# Editing an antibody Fv against the copper chaperone PCu(A)C

The target is the copper chaperone PCu(A)C from Vibrionaceae, whose residues carry no prefix: MKRTLYSALLGLTCLSAQAAVTVTDCVIREPAPGTDKTGLYFTVVYTPTEETSSLRLPAPEALYGAAIPALTSYTELHDMTHVDGVMTMQRIPQIQIKPNDPAVLKPGGKHVMLFNLKQRPLVGETYPVELWMAFDPEVKCNAVVKTSAQIKAGQ

The starting Fv has heavy (H:) and light (L:) chains, each numbered sequentially: VH: EVQLVQSGAEVKKPGSSVKVSCKASGGNFRDSIISWVRQAPGQGLEWMGGILPGFRIINYAQKFQGRVTITADESTSTAYMELSSLRSEDTAVYYCARWDLSKGNKYSWGQGTLVTVSS VL: NFMLTQPHSVSESPGKTVTISCTRSSGSITNDYVYWYQQRPGSAPTTVIYRNSKRPSGVPDRFSGSIDSSSNSASLTISGLKTEDEADYYCQSSEIVQFSMVFGGGTKLTVL

A model of the two together, with the target as the first chain:
């Protein structure tokens, strides 16, 4: 048993922090014909790490917005709610992300609206996305452009 | 490093308005929250409101709702706070403070703007 | 809504250690990060601790911040106290929903 080797490995692993916030399944819906706006969807998870637990303890994160500079200069967070059996879309200021409880953005639910598209995104293209969190910096994903049918099918 | 430079001191009459500017240099203005905080003589710090320009999100403290207007001009990297219907108790140093969402949320403070409200 | 309570004043001798408390009245101290500001007379506040325990570049490592969930409080600790540390100190937390800053009442530190 090599105490020096284990001490070096433990020291190295202690210096390497894992990201507390992860983003998966980033998708831009192909715009409807004749429109210059569309939706962005993803799943974001806040998983307290050893470092974040010692610094921030289990508390919610928040998403204030997502930016896609290559595709648009303006986005908004929206939610869909039921009012008298009708789905109603409204702008919301943020989405809270509880520890270990995925926040899922999807058609018919919470989503990012993209306005004033600089160009029409084509199915299969990818766009870098920056998520602006309340506390955790540099949260990013690459969103793939999919059709509404592909998104509904889980492809 | 981020620097915040505020407009100069002002002397105002009761019932008038004041508009204080806060010019940011360095960093990314769009992804910063610019907050306005005041400090009356001998008193503590009091938050008035804030703006996140990149998403056009503005929030006001309830105490100042209806009297304060916070705006930003992205082309000049400048935030503004306008306080209307001034009273003598509005005499204070007004600070802007910036926290950068992309750079780990630390605050930078402007130098302060003294607003004196006297008859 | 919540309040942050600090002692009105603390004093200690050069070279010693002082701890300034910041107690949250409702909701958990862990709901949002705690920040600490130093303010000398006639000057703007400057950040000495952000995100509970992190120091900005240029702040000496004798400044430290901590969170205690059992007492629902944050603490600023200054070791090796110097006369230049004499200032007002404010804790601050936020409510994520409103970008709000909630300040403690401030603590006057005297170095004797």
């Amino acid at each position: 048993m090599k105490r020096t080797l284990y001490s070096a490995l433990l020291g190295l692993t202690c210096l390497s922090a894992q990201a507390a916030v992860t983003v998966t399944d980033c998708v831009i819906r192909e715009p409807a014909p004749g429109t210059d706006k569309t939706g962005l969807y993803f799943t974001v998870v806040y998983t307290p790490t050893e470092e974040t637990s010692s610094l921030r303890l289990p508390a919610p994160e928040a998403l204030y917005g997502a930016a896609i500079p290559a595709l648009t200069s303006y986005t908004e967070l929206h939610d869909m709610t039921h009012v008298d059996g009708v789905m109603t879309m409204q702008r919301i200021p943020q989405i809270q992300i509880k520890p270990n409880d995925p926040a899922v953005l999807k058609p018919g639910g919470k989503h990012v609206m993209l306005f004033n598209l600089k160009q029409r995104p084509l199915v299969g293209e990818t766009y870098p996305v920056e998520l602006w969190m309340a506390f955790d910096p540099e949260v990013k994903c690459n969103a793939v452009v999919k059709t509404s049918a592909q998104i509904k099918a889980g492809q | 490093e981020v620097q915040l430079v505020q407009s100069g001191a002002e002397v105002k009459k009761p019932g008038s308005s004041v508009k204080v500017s806060c010019k940011a240099s360095g960093g990314n203005f769009r992804d910063s929250i610019i907050s306005w905080v005041r400090q009356a003589p001998g008193q503590g710090l009091e938050w008035m409101g804030g703006i996140l320009p990149g998403f056009r999100i503005i929030n006001y403290a309830q105490k100042f709702q209806g009297r304060v207007t916070i705006t930003a001009d992205e082309s000049t990297s400048t935030a503004y706070m306008e306080l209307s219907s001034l009273r003598s108790e509005d005499t204070a140093v007004y600070y802007c403070a910036r926290w950068d969402l992309s750079k780990g949320n630390k605050y930078s403070w402007g130098q302060g703007t003294l607003v004196t409200v006297s008859s | 809504n919540f309040m942050l309570t600090q002692p009105h004043s603390v004093s200690e001798s050069p070279g010693k250690t002082v701890t300034i408390s910041c107690t949250r009245s409702s909701g958990s101290i862990t709901n949002d990060y705690v920040y600490w500001y130093q303010q000398r007379p006639g000057s703007a506040p400057t950040t000495v601790i952000y995100r509970n325990s992190k120091r900005p570049s240029g702040v000496p490592d004798r400044f430290s911040g901590s969170i205690d969930s059992s007492s629902n409080s944050a603490s600023l600790t200054i070791s090796g106290l110097k006369t230049e540390d004499e200032a007002d100190y404010y804790c601050q937390s936020s409510e994520i929903v409103q970008f709000s800053m909630v300040f403690g009442g401030g603590t006057k530190l005297t170095v004797l």

All structures and binding effects here are computed rather than measured, and they may be mistaken.

Step 1. Under L:V97Y, predicted affinity moves downward from that of the starting design, our first reference. In CDR-L3, L:V97 makes a backbone hydrogen bond to Q94. The tyrosine variant cannot be placed reliably on the target, so contacts do not explain the loss. Valine stays.

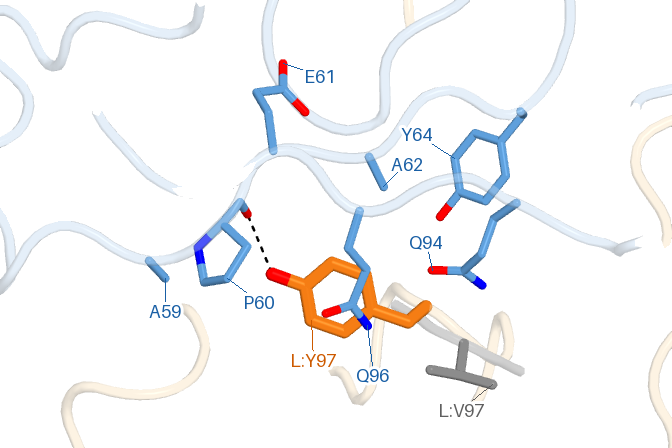
L:V97Y is shown near P60, A62, Y64, Q94 and Q96, with the old side chain gray, the new one orange and target residues blue. Dashes in these pictures mark polar contacts in a single prediction; only those that persist from model to model count as bonds in the text.

Step 2. Per the model, L:T30G probably lowers affinity for the target. This CDR-L1 threonine rests against L57. Glycine has no side chain to cover a leucine and may also loosen the loop, although the variant's binding geometry is too uncertain to confirm either idea. The edit is dropped.

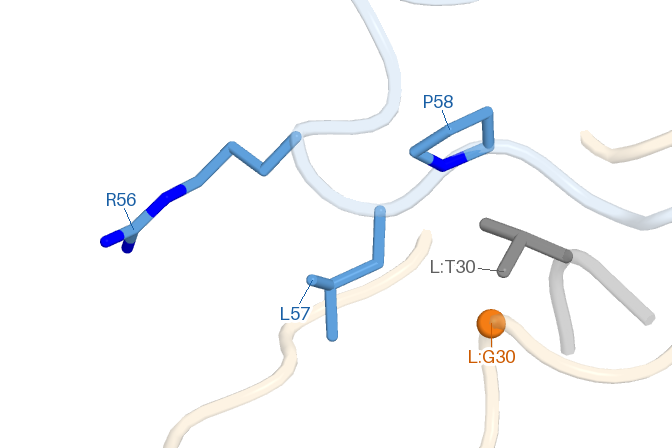
L:T30G is shown with target residues R56, L57 and P58.

Step 3. With L:T30S, the binder is predicted to bind more weakly than the reference, again without a dependable structure. Serine keeps threonine's hydroxyl but lacks its methyl group, which suggests that nonpolar bulk is what matters beside L57. Threonine remains.

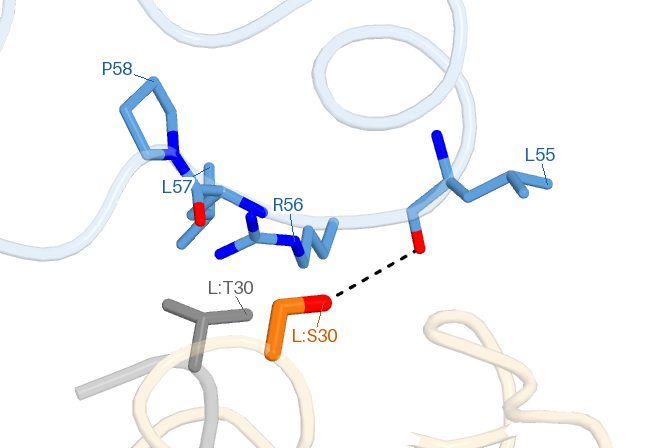
L:T30S is shown with target residues L55, R56, L57 and P58.

Step 4. The binder bearing L:Q98G far outperforms the reference in the prediction. The CDR-L3 glutamine has no consistent partner on the target, and glycine only grazes Y64 and F135, but the Fv settles into a different position. H:F55 gains contact with A67 and E130, and H:I57 with Y64. In exchange, H:F55 loses its backbone hydrogen bond to R91, H:R56 leaves Y74 and H:L101 leaves Y64. Glycine's small size and backbone freedom plausibly let the whole interface seat better. This variant becomes the reference.

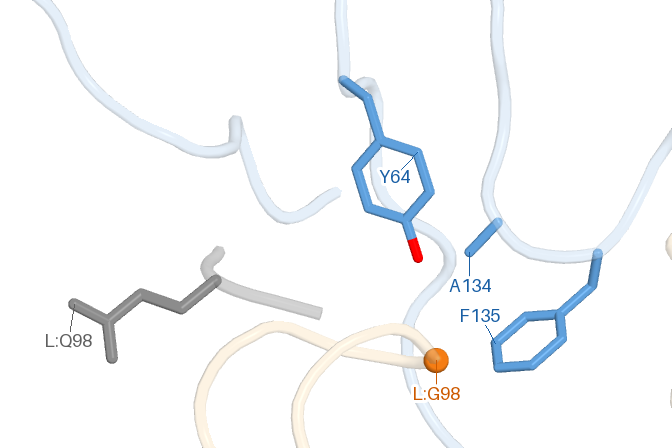
L:Q98G is shown near Y64, A134 and F135, with the old binder superimposed on the new pose.

Step 5. Under L:R51V, computed affinity falls steeply. In the reference, this CDR-L2 arginine only brushes T52, although it hydrogen-bonds to the F135 backbone in the starting design. The valine variant yields no trustworthy complex. So light a contact hardly explains the drop, but arginine's reach or charge may matter, and it is retained.

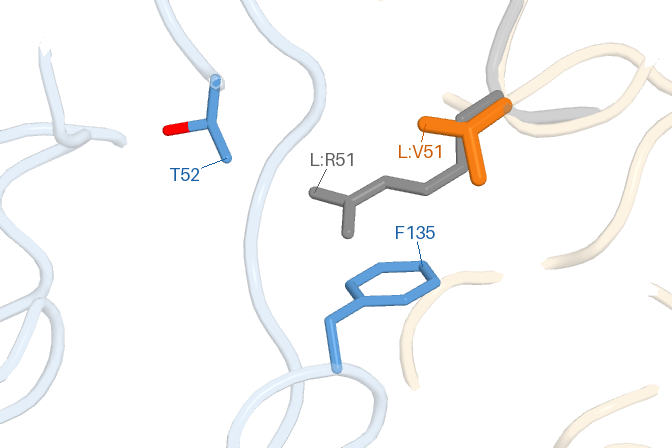
L:R51V is shown near T52 and F135, with the variant superimposed on the earlier design's pose.

Step 6. Per the model, H:L52I probably does not alter affinity. The CDR-H2 leucine lies against Y64 and W132, whereas isoleucine keeps only Y64. Elsewhere, L:V97 picks up P60, while H:F55 loses E130 and H:L101 loses F135. Either branched hydrophobic residue seems adequate beside Y64, and the reference is unchanged.

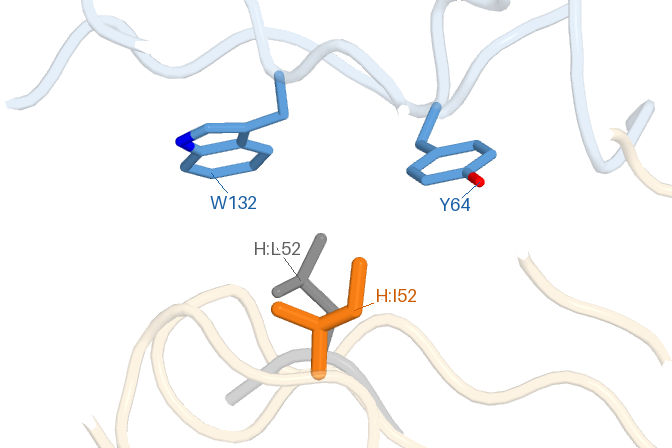
H:L52I is shown beside Y64 and W132.

Step 7. With H:N105M, the binder is expected to bind far more weakly than the reference. The CDR-H3 asparagine just skims F135, while methionine presses against it. H:I33 also gains contact with Y64 and L:G98 a backbone hydrogen bond to it, while H:F55 loses E130. These changes do not account for so large a loss. Perhaps the loop needs a small polar residue, since asparagine bonds to the A134 backbone in the starting design. The edit is discarded.

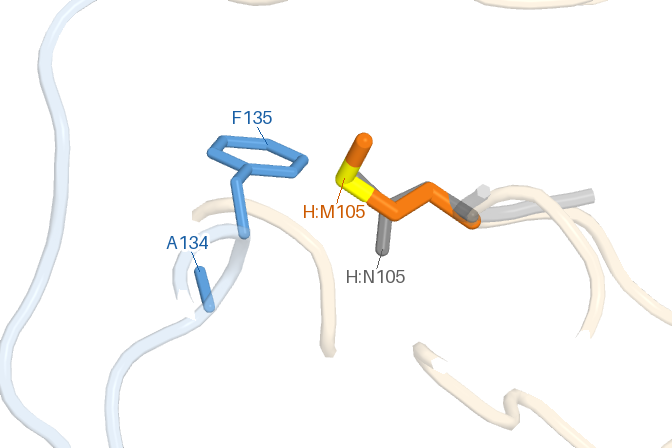
H:N105M is shown beside A134 and F135.

Step 8. The binder bearing H:W99R outperforms the reference in modelled binding. Tryptophan at this CDR-H3 position leans on F135. Arginine preserves that contact and adds a hydrogen bond to the A134 backbone, while H:I33 gains Y64 and H:F55 loses E130. The likely advantage is that arginine can lie along an aromatic ring and still offer its polar tip to a backbone carbonyl. The edit is carried forward.

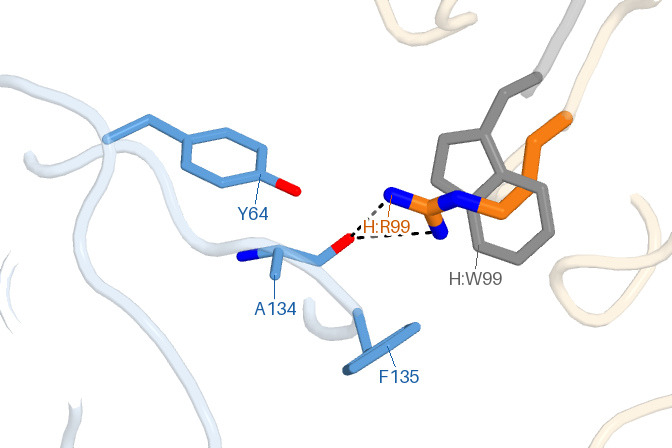
H:W99R is shown with Y64, A134 and F135.

Step 9. Under H:D31K, predicted affinity moves upward. The CDR-H1 aspartate holds no lasting contact in the reference, whereas lysine lies against W132 and forms a salt bridge with E138. H:F55 and H:R56 gain backbone hydrogen bonds to R91, and H:R56 returns to Y74. Meanwhile, H:L101 loses F135, L:I96 loses P93 and L:E95 loses a backbone hydrogen bond to Q94. Replacing a negative charge with a positive one near a glutamate probably drives the gain. The reference now includes this edit.

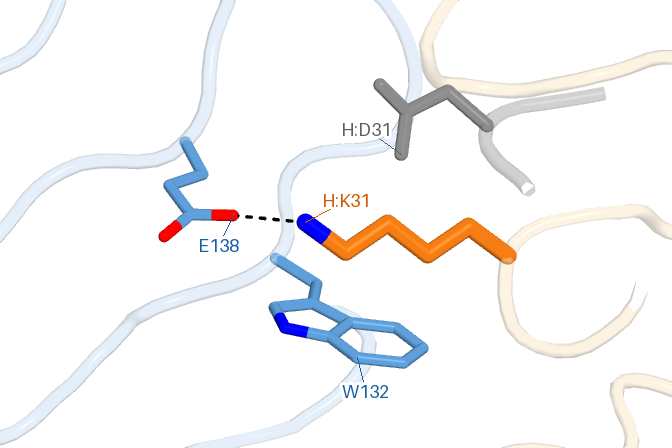
H:D31K is shown beside W132 and E138.

Step 10. Per the model, L:T30L probably leaves affinity unchanged. Threonine now sits at the fringe of P58 and P60. Leucine reaches L57, and L:K54 gains a salt bridge with E51. Read alongside glycine and serine, this suggests that the position needs some nonpolar bulk and that threonine supplies enough. Threonine is kept.

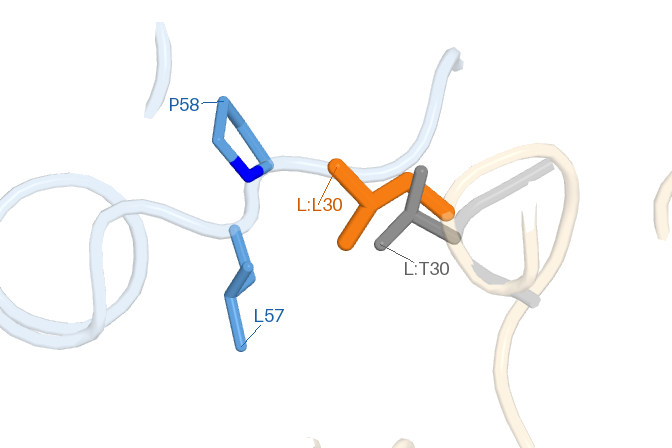
L:T30L is shown beside L57 and P58.

Step 11. With H:F55M, the binder is computed to bind about as strongly as the reference. In CDR-H2, phenylalanine covers Y64, G65, A66, A67 and W132 and makes a backbone hydrogen bond to R91. Methionine retains all of this except Y64, and H:I57 loses P93. The patch appears to need hydrophobic cover without requiring a ring. Phenylalanine stays.

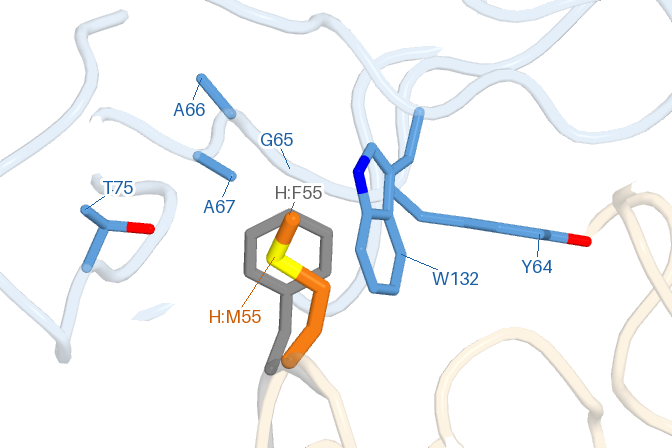
H:F55M is shown with Y64, G65, A66, A67 and W132.

Step 12. The binder bearing L:V97F performs like the reference in the prediction. Valine contacts A62, Q96 and F135, with backbone hydrogen bonds to Y64 and Q94. Phenylalanine contacts P60, A62, Q94 and Q96, keeping only the bond to Y64. Elsewhere, H:R30 bonds to the S73 backbone, H:K31 pairs with E130 and H:L101 meets W132. Against that, H:R56 loses its bond to R91, H:I57 leaves P93 and H:R99 leaves F135. These trades seem to cancel, and valine remains. Tyrosine's poorer result in step 1 could reflect its hydroxyl or the earlier background.

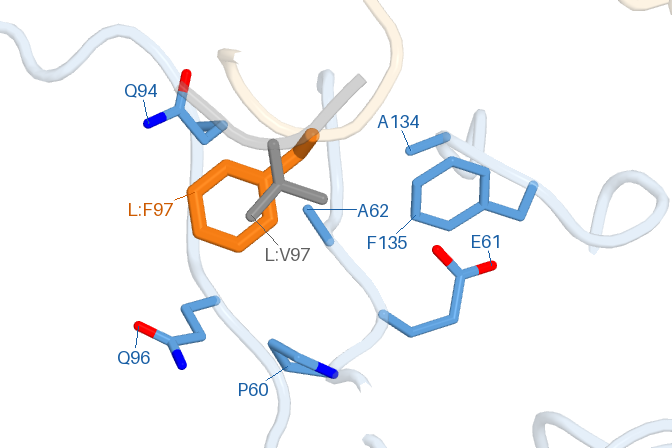
L:V97F is shown with P60, A62, Q94, Q96 and F135.

Step 13. Under L:N31D, modelled affinity does not move appreciably. The CDR-L1 asparagine brushes P60, aspartate brushes both A59 and P60, and L:V97 gains side-chain contact with Q94. The new charge finds no partner at this edge of the site, which may be why it matters little. The reference stands.

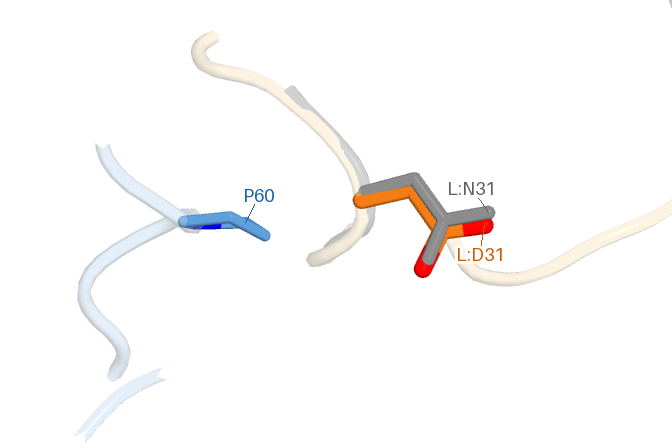
L:N31D is shown beside P60.

Step 14. Per the model, H:S32A probably does not alter affinity. Neither residue at this CDR-H1 position engages the target consistently, though H:L101 gains contact with W132. The serine hydroxyl appears dispensable, but removing it brings no advantage, so serine is kept.

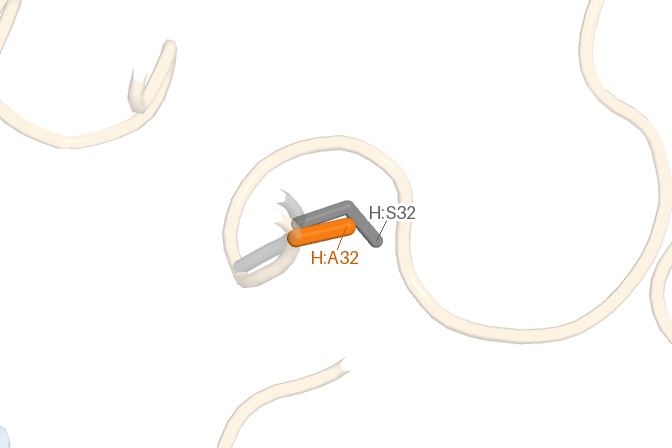
H:S32A is shown with no target residue near enough to draw.

Step 15. With H:K31R, the binder is predicted to bind about as strongly as the reference. Arginine keeps lysine's W132 contact and E138 salt bridge, lies against E138 and also pairs with E130. A long, positively charged side chain seems to be the main requirement, with the extra pairing adding little. Lysine stays.

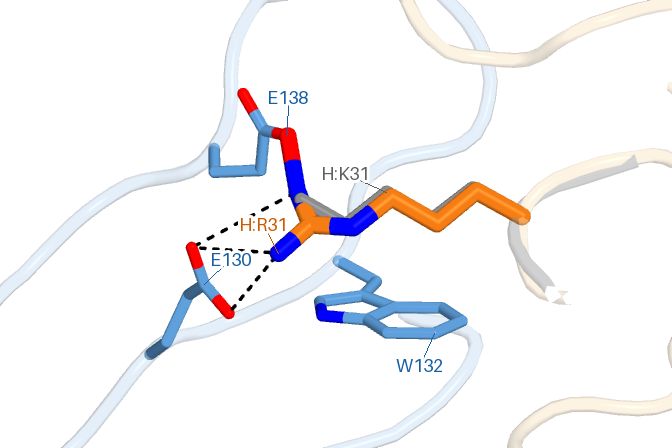
H:K31R is shown with E130, W132 and E138.

The best design overall carries L:Q98G+H:W99R+H:D31K and has a confidently modelled interface, with predicted binding far better than that of the start: VH: EVQLVQSGAEVKKPGSSVKVSCKASGGNFRKSIISWVRQAPGQGLEWMGGILPGFRIINYAQKFQGRVTITADESTSTAYMELSSLRSEDTAVYYCARRDLSKGNKYSWGQGTLVTVSS VL: NFMLTQPHSVSESPGKTVTISCTRSSGSITNDYVYWYQQRPGSAPTTVIYRNSKRPSGVPDRFSGSIDSSSNSASLTISGLKTEDEADYYCQSSEIVGFSMVFGGGTKLTVL

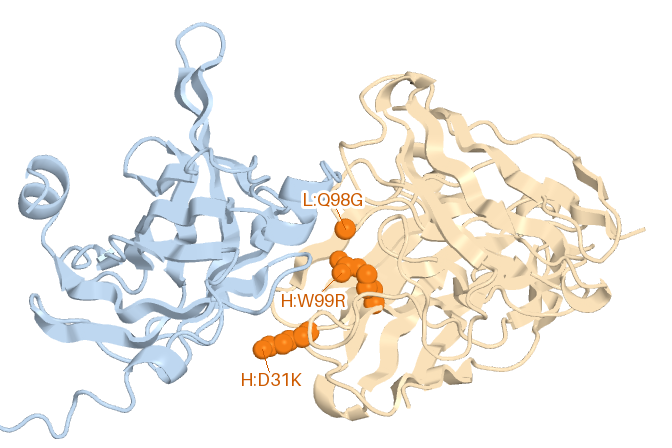
The whole final complex is shown with the target pale blue, the binder pale orange and the side chains that differ from the start as orange spheres.

The predictions favor a binder built around three aromatic residues of the target: Y64, W132 and F135. Y64 is surrounded by hydrophobic side chains from H:I33, H:L52, H:F55, H:I57, H:L101 and L:F99, with isoleucine tolerated at H:52 and methionine at H:55. Beside W132 and the acidic E138, H:31 does best with a long positive side chain, either lysine or arginine. F135 is enclosed by H:R99, H:N105, L:Y33 and L:R51, and polar groups appear valuable there: in the final model, H:R99 hydrogen-bonds to Y64 and the A134 backbone, and H:N105 to the F135 backbone.

In the light chain, the predictions favor glycine at L:98 next to valine or phenylalanine at L:97, where the loop backbone bonds to Y64, and threonine or leucine at L:30. They disfavor aspartate at H:31, tyrosine at L:97 in the starting background, glycine or serine at L:30 and, especially, the hydrophobic replacements L:R51V and H:N105M. Added contacts alone are a poor guide to predicted affinity on this target.